A minibinder for a ribosomal-protein-alanine N-acetyltransferase

The starting design is a 64-residue minibinder that rests its first helix and fourth strand against a ribosomal-protein-alanine N-acetyltransferase from Chloroflexota. Every structure and every verdict on binding here is computed, not measured.

Target sequence: MPKSKTICPFACRAMVPDDIEQANAIEKDAFPDLFPPTSFSKELKRDRATILVAEVNENATGWQELIPPRQDNISNSNLYRNGYTGYGKGQKFLTGLLMFWEMAGEAHIISVGVRRNFRRRGIGELLMLNCFSKCVQNSYSAISLEVRSSNRAAQELYLKHGFLVEGIRKAYYSDNREDALIMNARNILSRSHLQRMTDRKKTYTELHGQLTEIS

Starting binder: DRAERRREALAIFERFLEQYAAWVPREDGLSVSKLNAEPVAENPDFFEFAFRVGDEERPVRIYL

A model of the two together, with the target as the first chain:
């Protein structure tokens, strides 16, 4: 059966204030040593910050099997002890987030976080595809980021989306003195980059199912 | 001092190239090599080296 007929079980959208508690939980899960934690309430008010979230797509068949049961009342549920805080009645379950800042017509990705139990399901790429789409829509000319030299999965993802290594910061990460790679995707408004985005999106939907657009 | 810092930057650059060469060609089949052990640019903030990916020359800046 062609995979192009299935619906991707995840969908990307802009963060809203109701997402903040789950965003905090995602950050703690993805970056347990991060201090101080991000103030998402401040970042949502910052004109040049954009925060994208990846939610479980309730249009996909079997989506309920992907997430923990919703908390219907106050209880001593293991869900709160396992970092699923903020997922309650009427809310969609969030699996990851991406935040970027704009300066002088270029974007800098501040963080990309995916819940550990949801890694290797295409959520990082979904967030990245939407980041590029948003940046192109806003006519930004380039996107930059830092990434750990040991994080090959992330580096491979960024290379597929047109990032190149342009610098290395020695001992950038204080926890283990790991170097950071500075990566840039330049000329993202060019025909060749827009074609790359089209090709990446096609490969993504063939592998993960059709995307659901959220306005 | 600067000579020691240059040697340190070169070591970081060479380690980067070994890692980059080990996995970048998996999709593209491109070769990766350094062009020269000497920086192509430097200032107090960085040493810049050049390397090649296929037919394309690329700079990389090492910030100590």
């Amino acid at each position: 059966m062609p995979k192009s007929k299935t619906i991707c079980p995840f969908a990307c959208r802009a963060m809203v204030p109701d997402d903040i508690e789950q965003a905090n939980a995602i950050e703690k899960d993805a970056f347990p040593d991060l201090f101080p934690p991000t103030s998402f309430s401040k970042e949502l008010k910052r004109d040049r910050a954009t925060i994208l979230v990846a939610e479980v797509n309730e249009n996909a068949t079997g989506w309920q099997e992907l997430i923990p049961p919703r908390q219907d009342n106050i209880s001593n549920s293991n869900l709160y002890r396992n970092g699923y805080t903020g997922y309650g009645k009427g809310q969609k379950f969030l699996t990851g987030l991406l935040m970027f800042w704009e300066m002088a017509g270029e974007a800098h990705i501040i963080s990309v976080g995916v819940r550990r139990n949801f890694r290797r399901r295409g959520i990082g790429e979904l967030l990245m595809l939407n980041c590029f789409s948003k940046c192109v829509q806003n006519s930004y000319s380039a996107i930059s980021l830092e990434v750990r030299s040991s994080n090959r999965a992330a580096q491979e993802l960024y290379l597929k989306h047109g990032f190149l290594v342009e610098g290395i910061r020695k001992a950038y990460y204080s926890d283990n003195r790991e170097d950071a790679l500075i990566m840039n995707a330049r000329n993202i408004l060019s025909r060749s980059h827009l074609q790359r985005m089209t090709d990446r999106k096609k490969t993504y939907t063939e592998l993960h199912g059709q995307l659901t657009e959220i306005s | 001092d600067r000579a020691e810092r240059r040697r340190e930057a070169l070591a970081i650059f060479e380690r980067f190239l070994e890692q980059y060469a080990a996995w970048v060609p998996r999709e593209d089949g491109l070769s990766v090599s350094k062009l020269n052990a000497e920086p192509v640019a430097e200032n107090p903030d960085f040493f810049e080296f050049a390397f090649r990916v296929g037919d394309e020359e690329r700079p990389v800046r090492i910030y100590l």

The binder's fourth strand pairs with a target strand, with backbone hydrogen bonds running from Arg61 and Tyr63 to the target's Glu166, Ile168 and Lys170. From the binder's helix, Ile12 and Phe16 cover target Ile168, while Trp23 lies against a target helix between Arg152 and Leu159. Binder Glu8 and Arg15 form salt bridges with target Lys170 and Asp179, respectively.

Each design is made from, and compared with, the best one so far, called the parent sequence. Mutated residues always belong to the binder.

How does changing Tyr20 to Leu affect the bound state? It is predicted to destabilise it. The helix tyrosine only grazes target Leu159 and Val165, but leucine makes no lasting contact at all, and binder Arg15 loses its salt bridge to target Asp179. The shorter side chain probably cannot reach this hydrophobic patch, so Tyr20 stays.

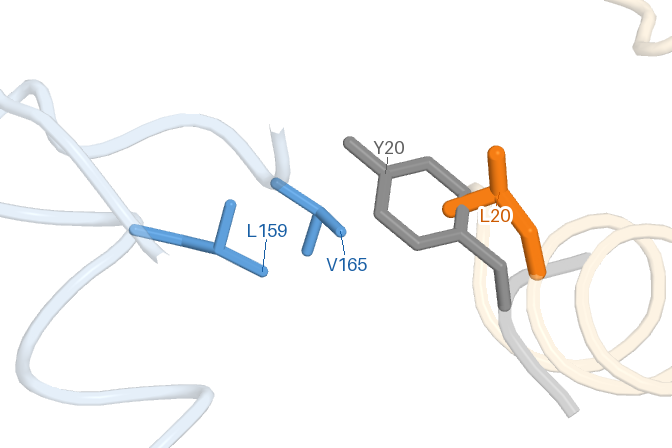
Tyr20 to Leu beside target Leu159 and Val165, with the old side chain gray, the new one orange and target residues blue. Dashes in these pictures mark polar contacts in a single prediction; the text follows the consensus of the predictions, so the two can differ.

What does Asp1 to Ser do to affinity for the target? It leaves predicted affinity about where it was. Neither residue holds a contact from the binder's N-terminus, so removing the acidic group seems to matter little. The parent sequence stands.

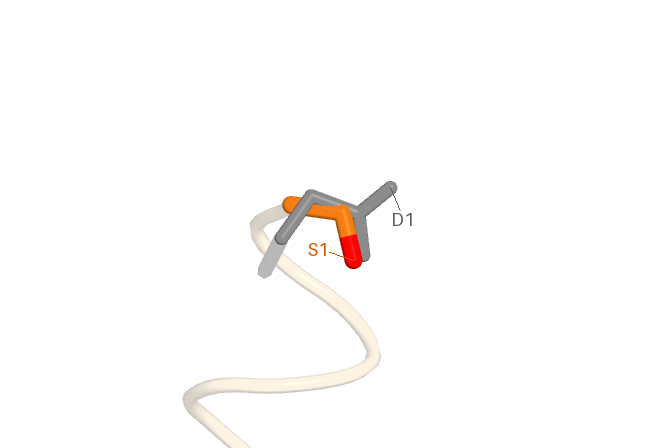
Asp1 to Ser, with no target residue near enough to be drawn.

Is Ile62 to Arg bad news for binding? Yes, the prediction is very bad news. On the pairing strand, Ile62 lies against target Ile168, and with arginine no reliable bound arrangement emerges. A charged group is probably a poor fit where two hydrophobic side chains met, and the isoleucine is kept.

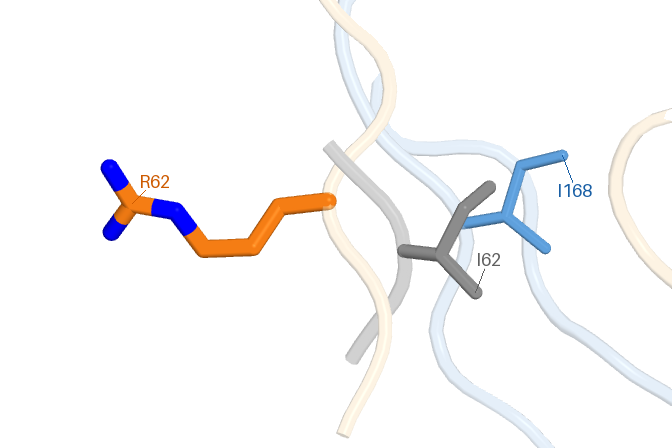
Ile62 to Arg, laid onto the earlier design's pose, beside target Ile168.

What follows for binding from combining Arg26 to Glu, Arg58 to Lys and Val60 to Lys? Predicted binding is reduced, and the binder sits differently. Helix position 26 makes no steady contact either way. On the strand, Lys58 gives up the arginine's contact with target Leu164. Lys60 gains a salt bridge to target Glu166, but loses the valine's contact with Gly167 and approaches the like-charged Arg186. These costs may outweigh the new ion pair, though the blame cannot be divided. All three mutations are dropped.

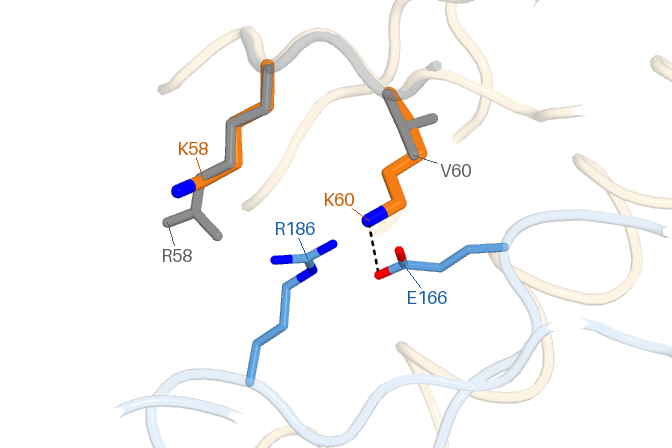
Val60 to Lys and Arg58 to Lys, with the old binder laid onto the new pose, beside target Glu166 and Arg186.

With Gln19 to Pro, Ala37 to Thr and Pro59 to Arg, does the design retain less affinity than the parent sequence? No, it is expected to retain about the same. In the helix, Gln19 brushes target Ser149 and Arg152, and proline brushes only the latter. Loop position 37 stays off the interface, and strand position 59 skims target Val165 and Glu166 with either side chain. Binder Leu64 loses its packing against target Lys170 at no evident net cost. The set is not adopted.

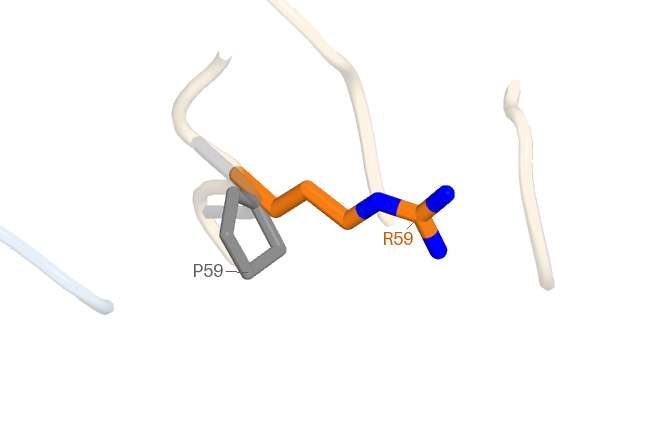
Pro59 to Arg, with no target residue within drawing range.

How does the bound state respond to Gln19 to Pro, Arg58 to Gln and Arg61 to Lys? It is predicted to be stabilised. Gln58 keeps the contact with target Leu164 and adds a hydrogen bond to the backbone of Val165, while Lys61 preserves the strand pairing. Pro19 has no steady contact, and Leu64 again slips from target Lys170, but binder Phe16 now reaches target Leu181 and Tyr20 settles onto Leu159 and Val165. A better-seated helix and the added bond may explain the gain, which cannot be assigned to one mutation. This design becomes the parent sequence.

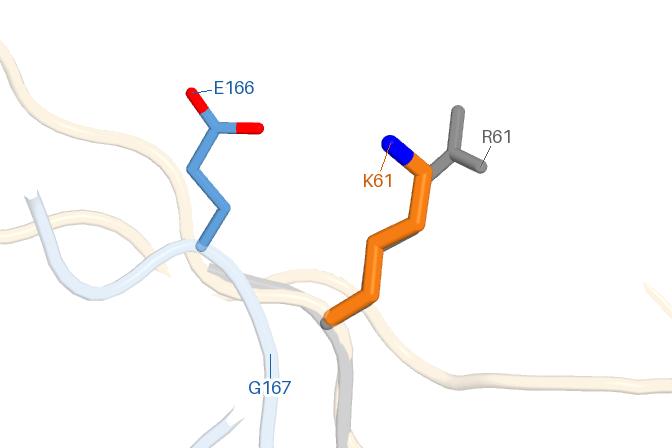
Arg61 to Lys beside target Glu166 and Gly167.

What happens to affinity on changing Asp55 to Glu? The computed affinity is essentially unchanged. This loop position keeps its charge and has no lasting target contact in either form. Binder Tyr20 comes away from target Leu159 without an apparent penalty, and Asp55 remains.

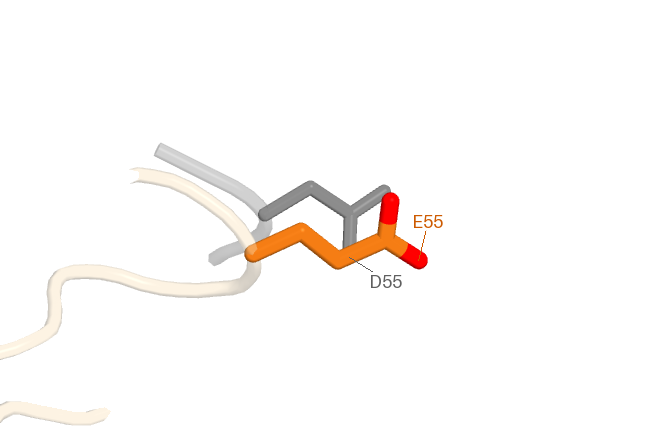
Asp55 to Glu, with no target residue close enough to show.

Does Tyr63 to Gln spell trouble for binding? Yes, serious trouble is predicted. Glutamine keeps the backbone hydrogen bonds to target Ile168 and Lys170, but loses the ring's packing against Arg169 and Ile182. Strand pairing alone therefore seems insufficient here: a broad ring can cover the isoleucine and the arginine in a way that a slim polar chain cannot. Tyr63 is retained.

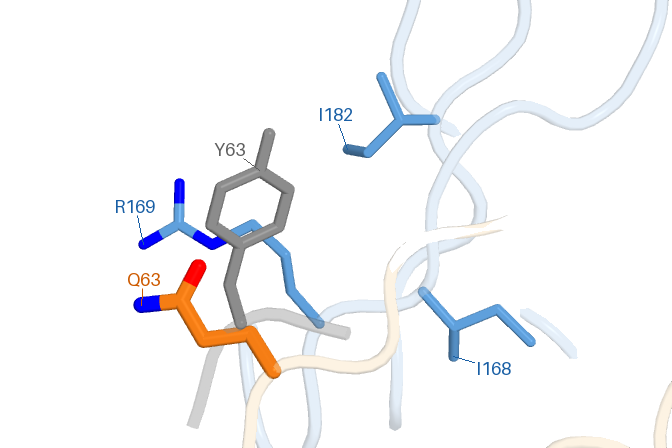
Tyr63 to Gln beside target Ile168, Arg169 and Ile182.

What is the binding consequence of Val60 to Tyr? Modelled binding is greatly reduced. In the parent sequence, this strand valine fits against target Glu166, Gly167 and Ile168, whereas the tyrosine design finds no convincing placement. So close to the target's backbone there is probably little room for a large side chain, which would also fit the earlier setback involving Lys60. Valine stays.

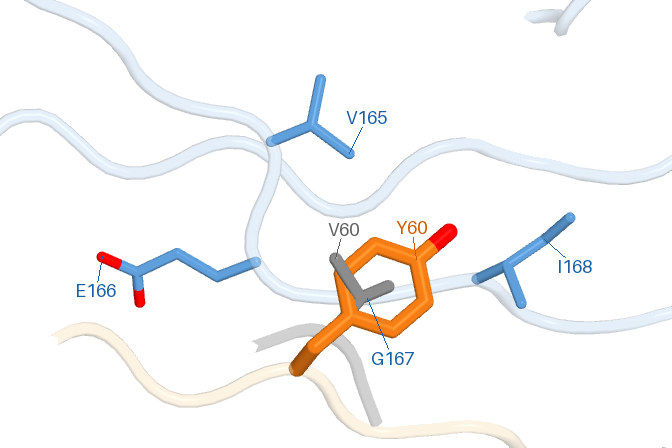
Val60 to Tyr beside target Val165, Glu166, Gly167 and Ile168.

Does the Lys61 to Ala design hold less affinity than the parent sequence? Yes, far less is predicted, and its position on the target becomes uncertain. Lys61 bonds to target Glu166 and Ile168 through its backbone, which alanine could also do, so the contacts do not explain the loss. Arginine and lysine both support the modelled complex, perhaps because they suit a strand better or offer positive charge near Glu166. The lysine is kept.

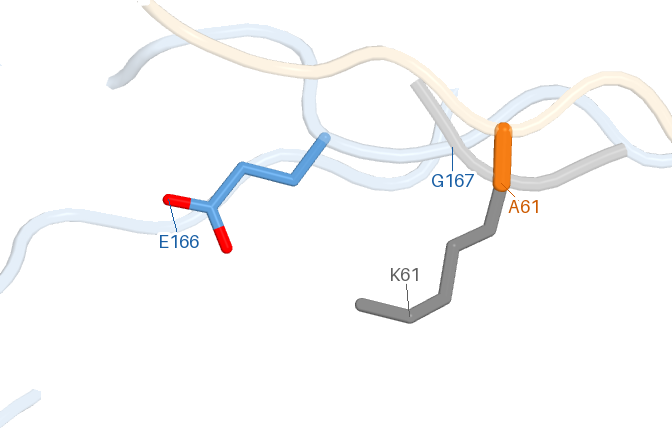
Lys61 to Ala beside target Glu166 and Gly167.

What impact does Arg15 to Tyr have on the bound state? It is predicted to be strongly destabilised, with no dependable complex. The helix arginine forms a salt bridge with target Asp179, which a neutral ring cannot replace. The lost charge, the rigid bulk of tyrosine, or both could be responsible. Arg15 remains.

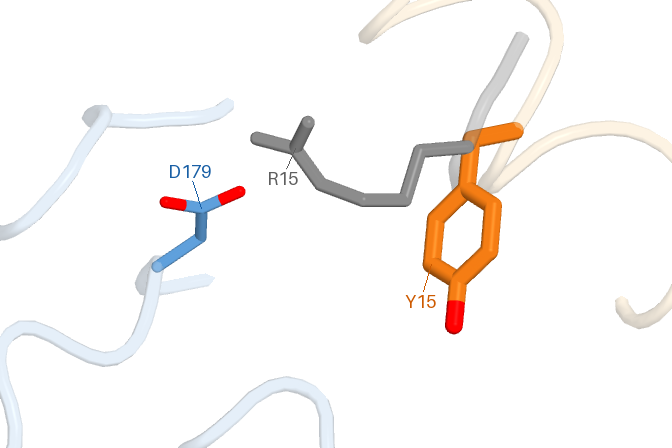
Arg15 to Tyr beside target Asp179.

What do Trp23 to Tyr, Lys61 to Ala and Tyr63 to Leu together do to affinity? They sharply reduce predicted affinity and leave the binding mode unresolved. The mutations shrink the ring lying on target Arg152, Gln155, Glu156 and Leu159, shorten a strand-pairing residue, and remove the ring covering Arg169 and Ile182. Ala61 is similarly damaging by itself, so this design says little about the other two. None is carried forward.

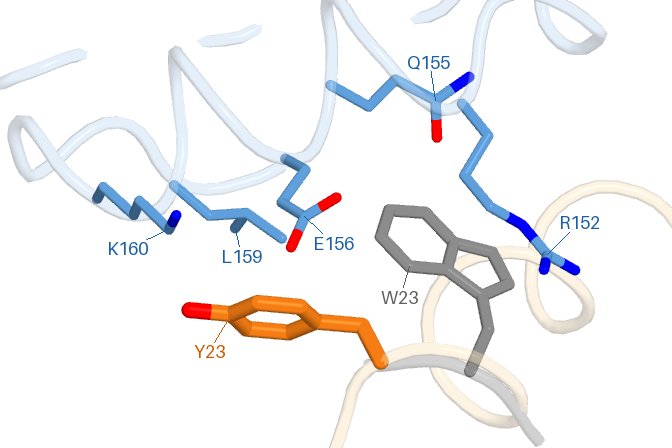
Trp23 to Tyr, laid onto the earlier design's pose, beside target Arg152, Gln155, Glu156, Leu159 and Lys160.

Is the combination of Tyr20 to Asn, Tyr63 to Ala and Leu64 to Gln bad news for binding? Yes, predicted binding is far weaker, and no trustworthy complex results. Leu64, at the binder's tip, hardly meets target Lys170, but Tyr20 covers target Leu159 and Val165, and Tyr63 covers Arg169 and Ile182. Replacing either tyrosine alone has already hurt, so losing both rings is a plausible cause. The parent sequence is unchanged.

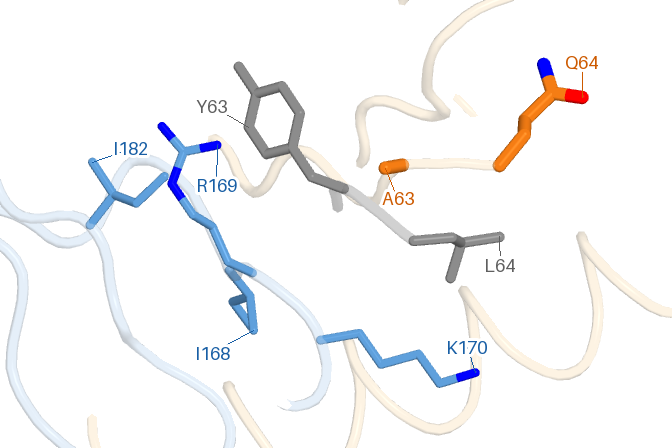
Tyr63 to Ala and Leu64 to Gln, laid onto the earlier design's pose, beside target Ile168, Arg169, Lys170 and Ile182.

How does binding fare with Val24 to Phe? It is predicted to be enhanced. From the binder's helix, valine only just reaches target Leu159, while phenylalanine rests firmly on it. Binder Tyr20 gives up its own contact with that leucine, yet the larger hydrophobic side chain appears to more than compensate. Phe24 joins the parent sequence.

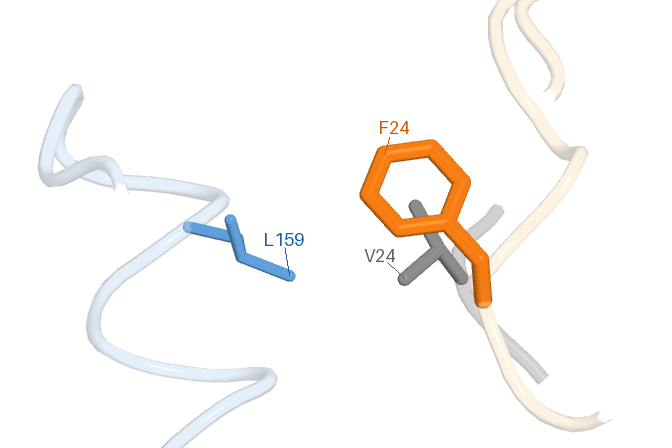
Val24 to Phe beside target Leu159.

Does Asn43 to Thr leave less affinity than the parent sequence has? No, the computed affinity is about the same. The position lies on the binder's second strand, and neither small polar residue engages the target. The mutation is left behind.

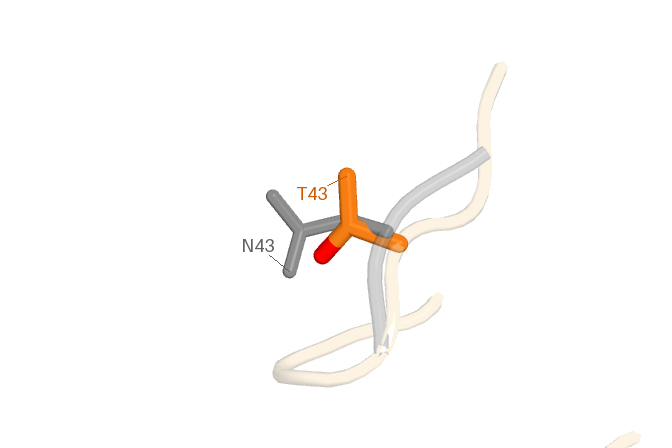
Asn43 to Thr, with no target residue near enough to appear.

How is the bound state affected by Pro19 to Glu? It is predicted to be greatly destabilised. Like proline, glutamate only brushes target Arg152, and no salt bridge forms despite the opposite charges. Meanwhile, binder Tyr20 and Gln58 lose their packing and hydrogen bond, respectively, with target Val165. The harm may be indirect, through a change in how the helix sits. Glutamine serves here in the starting design, so proline is not the only option, but it stays.

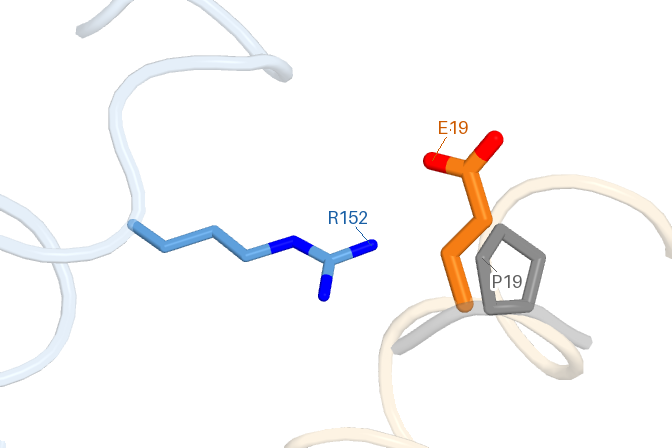
Pro19 to Glu beside target Arg152.

Where do Trp23 to Tyr, Gln58 to Met and Pro59 to Lys leave affinity? They leave it roughly level in the prediction. Tyr23 keeps target Glu156 and Leu159, lets go of Arg152 and Gln155, and hydrogen bonds to the backbone of Lys160. Met58 still lies on target Leu164 but lacks the bond to Val165, and position 59 remains marginal.

Elsewhere, binder Pro19 settles against target Arg152, and Tyr20 gains Leu159 and a bond to the Val165 backbone, while binder Phe16 and Pro25 leave target Leu181 and Leu159, respectively. Gains and losses seem to cancel. Tyr23 is tolerated in this company, but the parent sequence stands.

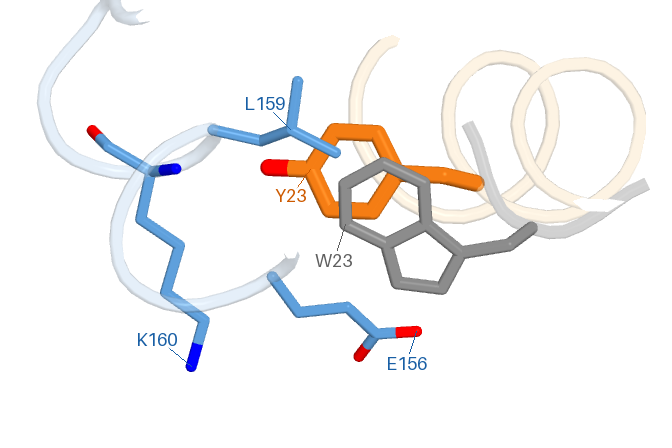
Trp23 to Tyr, with the old binder laid onto the new pose, beside target Glu156, Leu159 and Lys160.

Is Pro25 to Arg bad news for binding? No, the prediction is good news. The helix proline touches target Leu159 and arginine has no steady contact, so the benefit is probably indirect, perhaps from freeing the backbone. Binder Tyr20 regains Leu159 and hydrogen bonds to the backbone of target Val165, and Trp23 trades target Arg152 for Lys160. Binder Phe16 leaves target Leu181, and Arg15 loses its bridge to Asp179, which suggests that bridge is dispensable in this arrangement. Arg25 is carried forward.

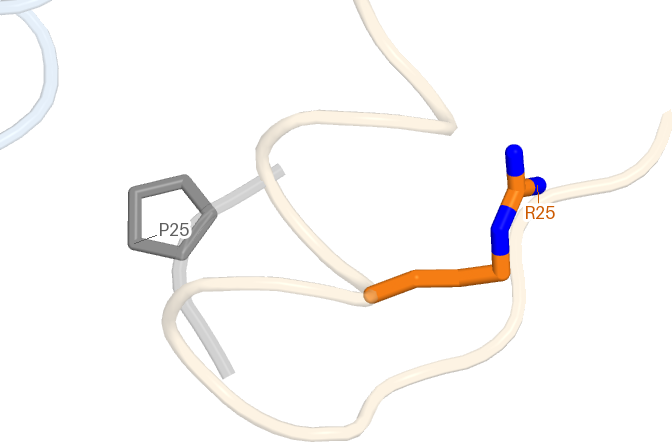
Pro25 to Arg, with the old binder laid onto the new pose and no target residue close enough to be drawn.

This design is the best overall, with a confidently modelled interface and far better predicted binding than the start. It carries Gln19 to Pro, Val24 to Phe, Pro25 to Arg, Arg58 to Gln and Arg61 to Lys.

Final binder: DRAERRREALAIFERFLEPYAAWFRREDGLSVSKLNAEPVAENPDFFEFAFRVGDEEQPVKIYL

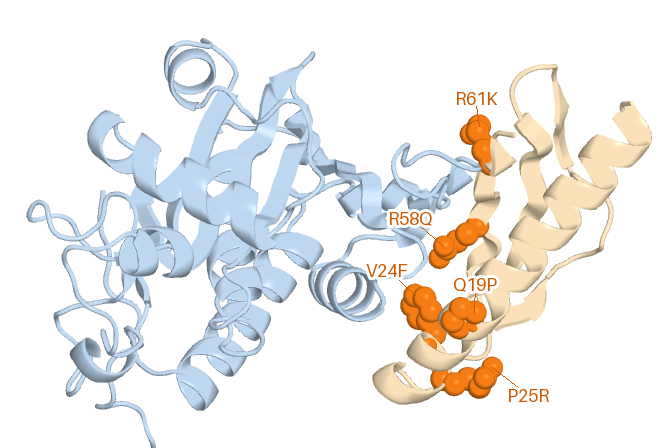
The whole final complex, with the target pale blue, the binder pale orange and side chains that differ from the start as orange spheres.

The predictions favor a binder strand that pairs with the target from Glu166 to Lys170 and carries well-matched side chains: a compact valine at 60, lysine or arginine at 61, a hydrophobic isoleucine at 62 against target Ile168, and tyrosine at 63 over target Arg169 and Ile182.

They also favor a helix that covers the neighbouring hydrophobic surface, with Ile12 and Phe16 on target Ile168, Tyr20 on Leu159 and Val165, an aromatic ring at 23 along the target helix, and Phe24 on Leu159 and Leu164. Binder Pro19 rests on target Arg152, and arginine is preferred to proline at 25. At the edges, binder Glu8 and Arg26 form salt bridges with target Lys170 and Glu156, though neither is tested alone.

The predictions argue against shrinking Tyr20 or Tyr63, adding bulk at 60 or charge at 62, and placing alanine at 61, tyrosine at 15 or glutamate at 19. Mild changes away from the interface, at 1, 43 and 55, are expected to make little difference.